# Shaping a minibinder for FAM136A

The target is protein FAM136A from Spermatophyta: MSFPGEERIVSDRLQRKLNDVNLEVQKQLSGVQDHVNFTLQQAYFKCAHECFDRRRRQEDINDCVEHCSVPVMQANGLVQDEMAKFQERLNRSLMVCQDKLETAKLQPQLGTAMNQLESCVDHAIQDNIRMLPHIVDRLKKALAMPRDEAKL

The starting minibinder is: GLSEEKKEKLKEFFAEQYEKLEELLEENPDSPENQAELVKIIDELIAAWRENLGDDVPESILEQRRRWKAMRGESDDD

Every structure here is computed rather than measured, and each verdict on binding is a prediction drawn from the modelled interface.

## The first helix and the loop before the third

Problem, round 1: True or false: A15S+P58N+E59F weakens predicted binding relative to the starting design, the initial baseline.

Solution: True, it becomes far weaker, and the baseline stays. In the baseline, binder A15 touches target H49, binder P58 rests against target V65 and E66, and the backbone of binder E59 hydrogen-bonds to that same E66. The variant has no reliable pose. Losing the rigid proline may loosen the loop, but no substitution is tested alone.

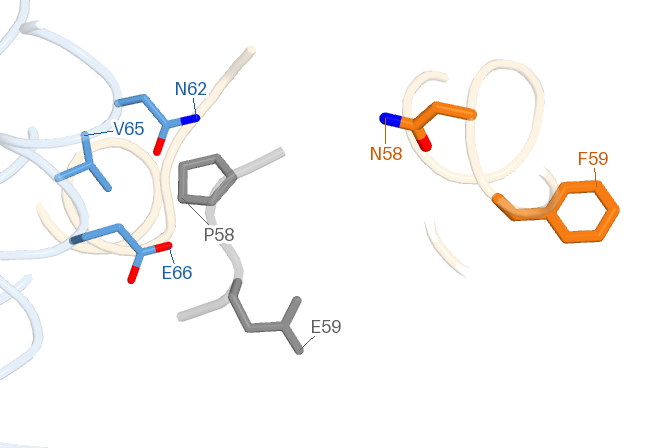
P58N+E59F, laid onto the earlier pose near target N62, V65 and E66, with old side chains gray, new ones orange and target residues blue. Dashes in these pictures mark polar contacts in a single prediction; the description keeps to bonds found in a majority of the models.

Problem, round 2: After Y18L, is the binder expected to bind more or less avidly?

Solution: Apparently neither, so the baseline stays. The tyrosine, on the binder's first helix, lies against target Q42, F45 and K46. Leucine keeps F45 and K46 and trades Q42 for H49, suggesting that a sizeable nonpolar group can do the job without a ring or hydroxyl.

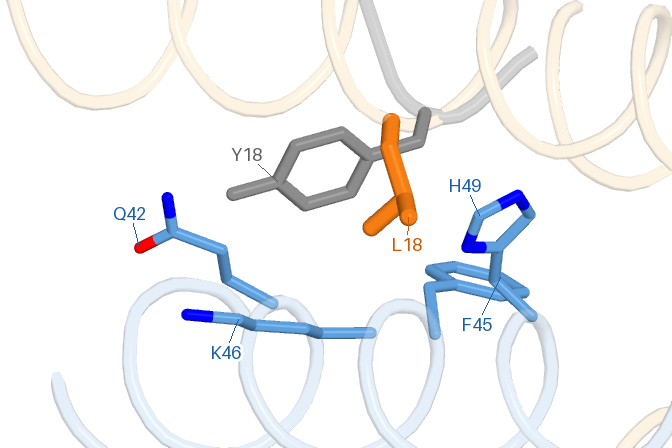
Y18L beside target Q42, F45, K46 and H49.

Problem, round 3: In predicted binding, is E4S+A15L+L21A an improvement or a regression?

Solution: A regression, and it is dropped. Along the baseline's first helix, E4 meets target R54, A15 meets target H49 and L21 meets target F45. The variant cannot be placed with confidence. Shortening binder L21 plausibly uncovers the target's aromatic ring, though either companion change could contribute.

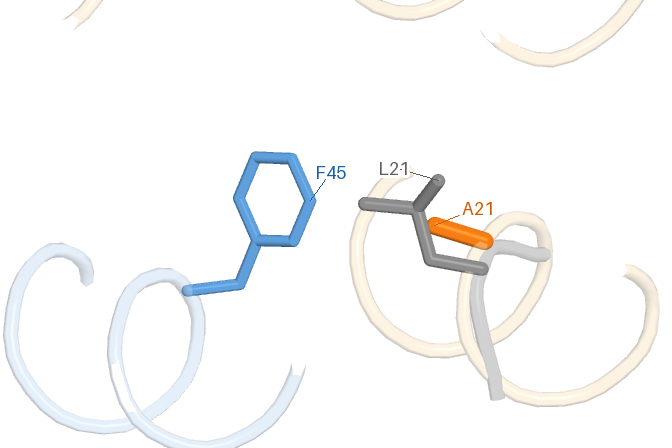
L21A beside target F45.

## The core around target F45

Problem, round 4: With L45V, would the modelled binder hold the target more firmly?

Solution: Yes, more firmly, and this becomes the baseline. Leucine and valine, on the binder's second helix, both touch target F45, so the contact differences lie elsewhere. Binder F14 now reaches F45 too, binder L2 meets target Q58 and binder K7 meets target I61, while binder A15, L25 and L53 let go of target H49, Q42 and F52, respectively. The smaller side chain may let the helices settle differently around the ring.

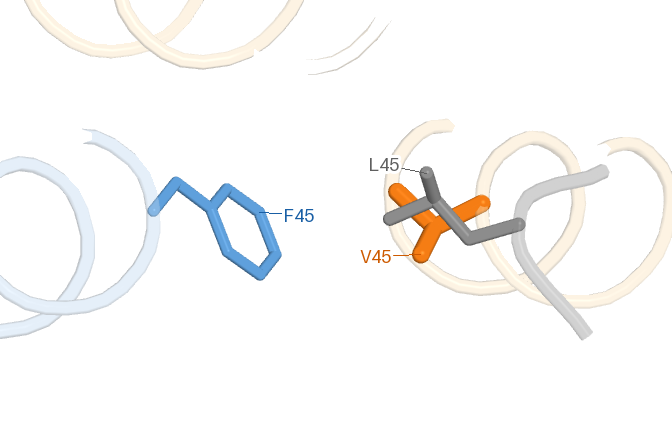
L45V beside target F45.

Problem, round 5: Could L21Q+I41V give a tighter predicted hold?

Solution: No, a far looser one, and the baseline stands. Binder L21 lies across target Q41, Q42 and F45, whereas binder I41 only grazes F45. No dependable pose emerges for the variant. A polar amide probably makes a poor cover for the ring, but shrinking binder I41 could also matter.

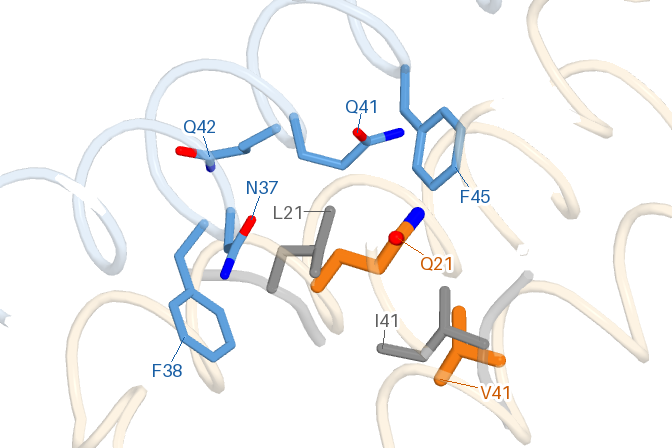
L21Q+I41V, laid onto the earlier pose near target N37, F38, Q41, Q42 and F45.

Problem, round 6: True or false: F14L+V45A makes the binder weaker in the model.

Solution: True, much weaker, so neither is kept. Binder F14 spans target F45, A48, H49 and F52, and binder V45 also touches target F45. The variant's placement is uncertain. Trimming both likely hollows out the core, even though a smaller residue at binder position 45 helps in round 4.

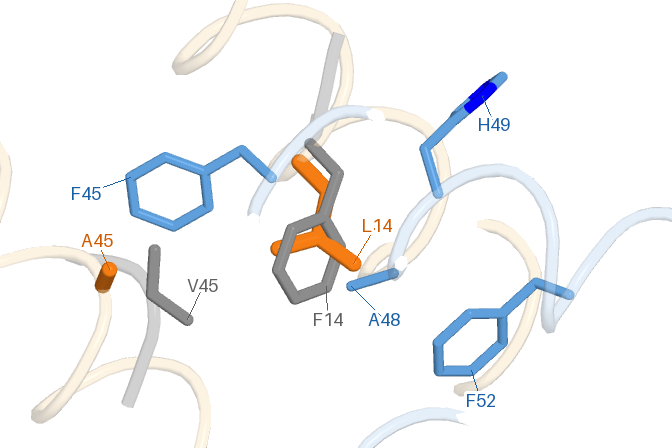
F14L+V45A beside target F45, A48, H49 and F52.

Problem, round 7: After I42E, is binding predicted to be more or less avid?

Solution: Much less avid, it seems, and the baseline is retained. The isoleucine, on the binder's second helix, just brushes target F45, and the glutamate variant has no trustworthy pose. So light a contact does not explain the loss. A charge beside the core may be poorly accommodated in this particular baseline.

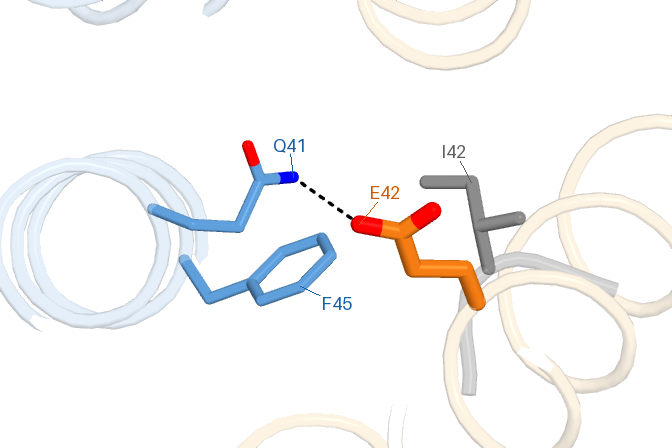
I42E beside target Q41 and F45.

## The flanks near target F38, F52 and Y44

Problem, round 8: Is L25I+I42V a predicted improvement or regression?

Solution: Neither; it performs on par and is not adopted. At binder position 25, isoleucine keeps target F38 and swaps T39 for Q42. Valine at binder position 42 gives up a faint touch on target F45, while binder Q35 gains target F38. Both substitutions preserve nonpolar character, which may be why little changes.

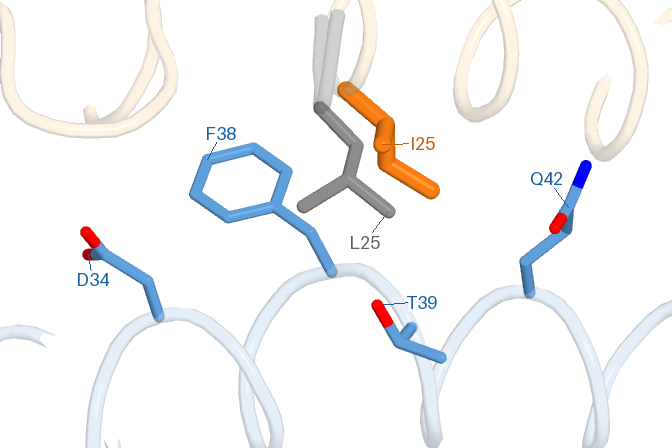
L25I beside target D34, F38, T39 and Q42.

Problem, round 9: With Y18R+P29K+M71K, would the binder be expected to hold on more firmly?

Solution: No, far less firmly, and all are discarded. Binder Y18 covers target Q42, F45, K46 and H49, binder P29 sits against target D34 and F38, and binder M71 skims target Q33 and N37. The model finds no convincing pose for the variant. Arginine near target K46 could be repelled, but it arrives with two other positive charges and the loss of a proline.

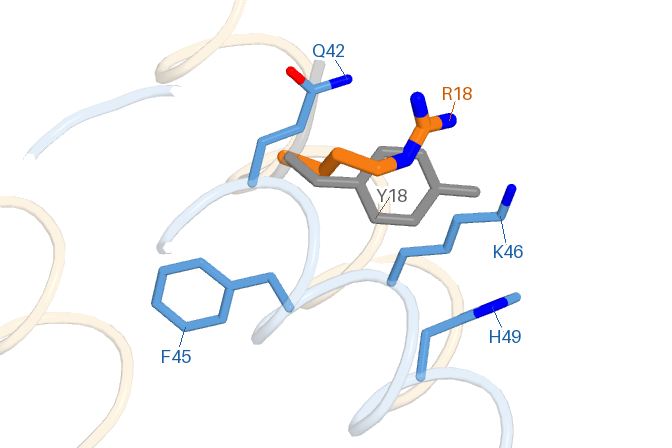
Y18R beside target Q42, F45, K46 and H49.

Problem, round 10: Could K7I+W68H tighten the modelled hold?

Solution: Yes, it is tighter, and both enter the baseline. Binder K7 hydrogen-bonds to the backbone of target R54 and R56; isoleucine instead nestles against target F52 and R54, keeping target I61. On the binder's third helix, W68 hydrogen-bonds to target N37 and leans on target Q41, and histidine reverses those roles. Binder I61 and Q64 also gain target Y44.

Removing a positive charge near the target's arginines may help, as may a compact polar ring among its amides, but the two effects cannot be separated.

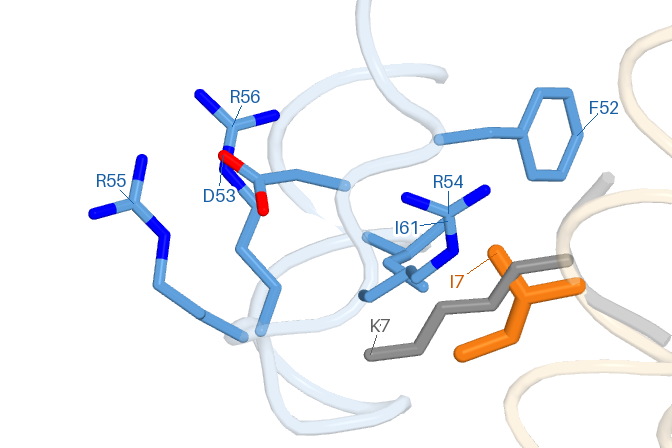
K7I beside target F52, D53, R54, R56 and I61.

Problem, round 11: True or false: Q17A+I42E+I61L lowers predicted affinity.

Solution: False, it rises, and all three join the baseline. Binder A17 touches target F45, where glutamine has no steady contact. Binder E42 exchanges isoleucine's faint touch on F45 for a hydrogen bond to target Q41. Binder L61 keeps the backbone hydrogen bond to target Y44 and lies against that residue instead of target V65.

I42E alone is strongly unfavorable in round 7. Either the changed surroundings now accommodate it or the other substitutions outweigh its cost.

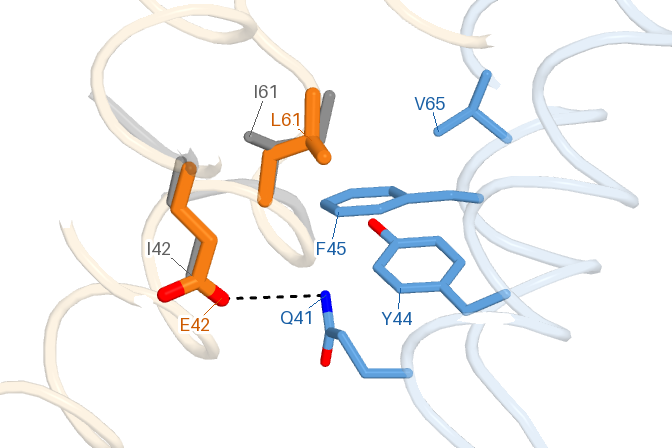
I61L+I42E beside target Q41, Y44, F45 and V65.

## The polar patch at target N37 and Q41, and its surroundings

Problem, round 12: After L24N+E42R+L61F, does the modelled binder bind more or less avidly?

Solution: Less avidly, it seems, so the baseline holds. Binder N24 still touches target F38, and binder R42 still hydrogen-bonds to target Q41. Binder F61 touches target Y44 and adds V65, but loses the backbone hydrogen bond to Y44. The bulkier ring may displace the third helix, and asparagine may suit target F38 less well than leucine.

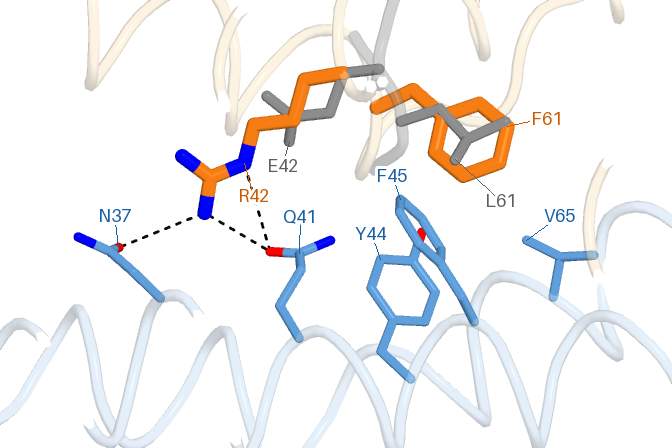
L61F+E42R beside target N37, Q41, Y44, F45 and V65.

Problem, round 13: Is L38S+H68V an improvement or a regression in computed binding?

Solution: A regression, and it is set aside. Binder L38 contacts target N37 and F38, while serine retains only F38. Binder H68 hydrogen-bonds to target N37 and rests on target Q41, whereas valine, whose side chain cannot form such a bond, scarcely reaches N37. Together they appear to leave this patch underfilled.

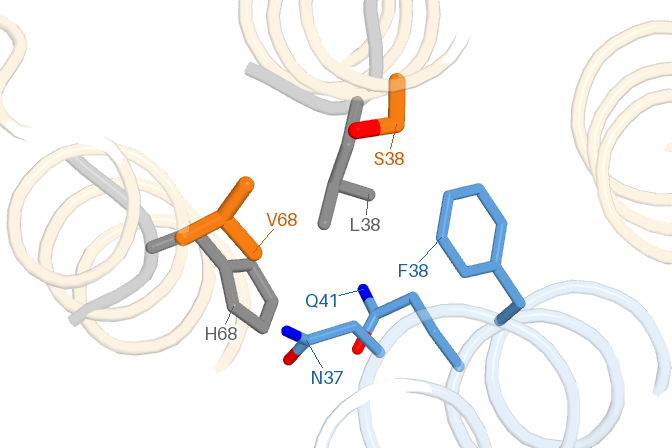
L38S+H68V beside target N37, F38 and Q41.

Problem, round 14: With Y18F+H68W, would the predicted grip be firmer?

Solution: No, it is less firm, and the baseline remains. Binder F18 keeps the tyrosine's contacts, including the backbone hydrogen bond involving target Q42. Binder W68 loses histidine's hydrogen bond and only skims target N37 and Q41. Since even leucine is tolerated at binder position 18, tryptophan seems the likelier cause, though this is not isolated.

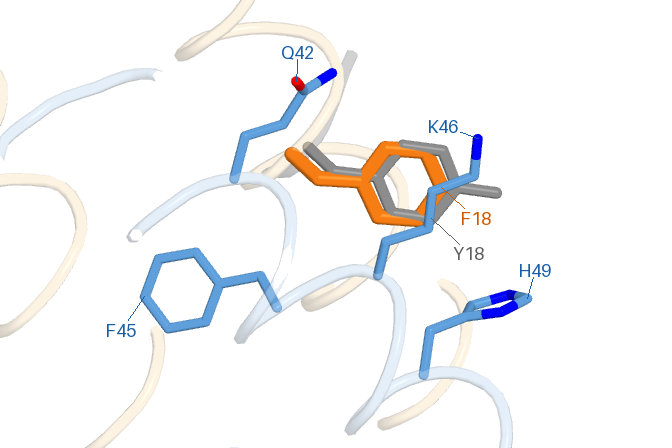
Y18F beside target Q42, F45, K46 and H49.

Problem, round 15: Could F14M+L38Y+E42R produce a tighter hold in the model?

Solution: No, a much looser one, and nothing is carried forward. Binder M14 keeps target F45, H49 and F52 but loses A48. Binder Y38 adds a hydrogen bond to target N37 and contact with Q41, while binder R42 loses the glutamate's bond to Q41. Binder L61 and Q64 lose hydrogen bonds to target Y44 and N76, respectively. The tyrosine's gains apparently cannot offset these losses and the missing aromatic ring in the core.

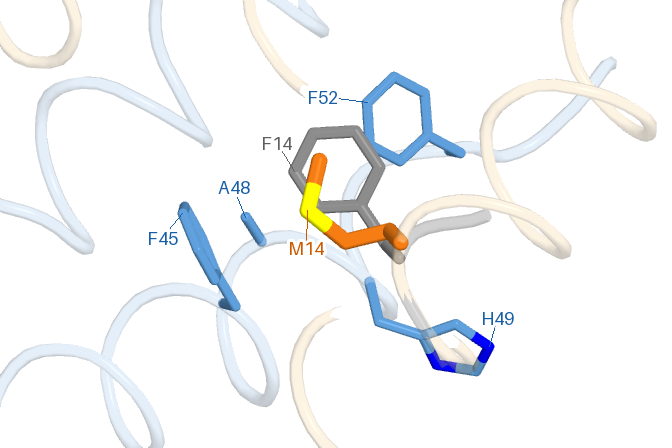
F14M beside target F45, A48, H49 and F52.

Problem, round 16: True or false: E42T+D56T weakens the expected binding.

Solution: True, it is weaker, and the baseline is unchanged. Binder T42 loses the hydrogen bond to target Q41 and merely grazes target F45. In the binder's loop, T56 keeps the backbone bond to target N62 but trades aspartate's other bond to N62 for one to target Q58. Binder Q64 also loses its bonds to target Q41 and N76, which new bonds from binder R67 and H68 seemingly fail to replace.

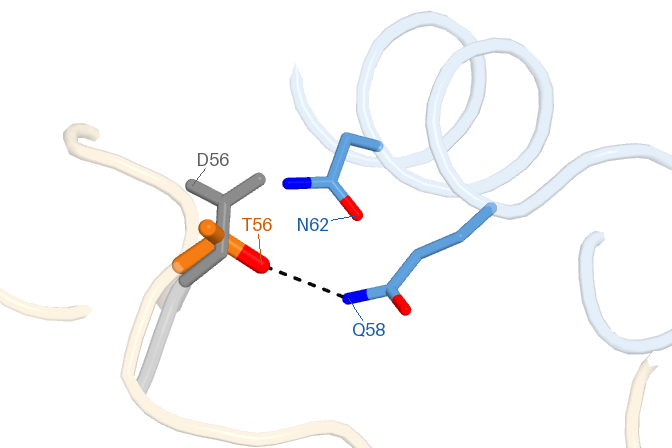
D56T beside target Q58 and N62.

## The whole interface

The best design comes from round 11, carries K7I+Q17A+I42E+L45V+I61L+W68H and is predicted to bind far better than the start.

Its sequence is: GLSEEKIEKLKEFFAEAYEKLEELLEENPDSPENQAELVKIEDEVIAAWRENLGDDVPESLLEQRRRHKAMRGESDDD

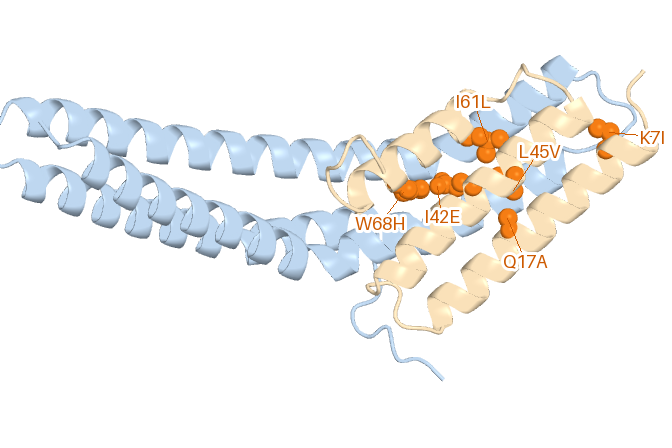
The final complex, with the target pale blue, the binder pale orange and side chains that differ from the start as orange spheres.

The predictions favor nonpolar cover over target F38, F45 and F52. On the binder, that means aromatic F14, leucine at 21, 24 and 38, leucine or isoleucine at 25, and tyrosine or leucine at 18, with I7, L10 and W49 around target F52. Valine beats leucine at binder position 45, the only gain traced to a single substitution.

On the polar side, the favored design pairs binder H68 with target N37, binder E42 and Q64 with target Q41, and binder D56 with target N62. Binder L61 sits at target Y44, and the backbone just after binder P58 bonds to target E66. The value of binder E42 is uncertain, since it is costly when introduced alone in an earlier baseline.

The predictions argue against shrinking or polarizing binder positions 14, 21 and 38, placing arginine at 18 or 42, replacing the loop prolines, or putting bulkier rings at 61 and 68. Each of these warnings rests on combined substitutions, so each remains an inference.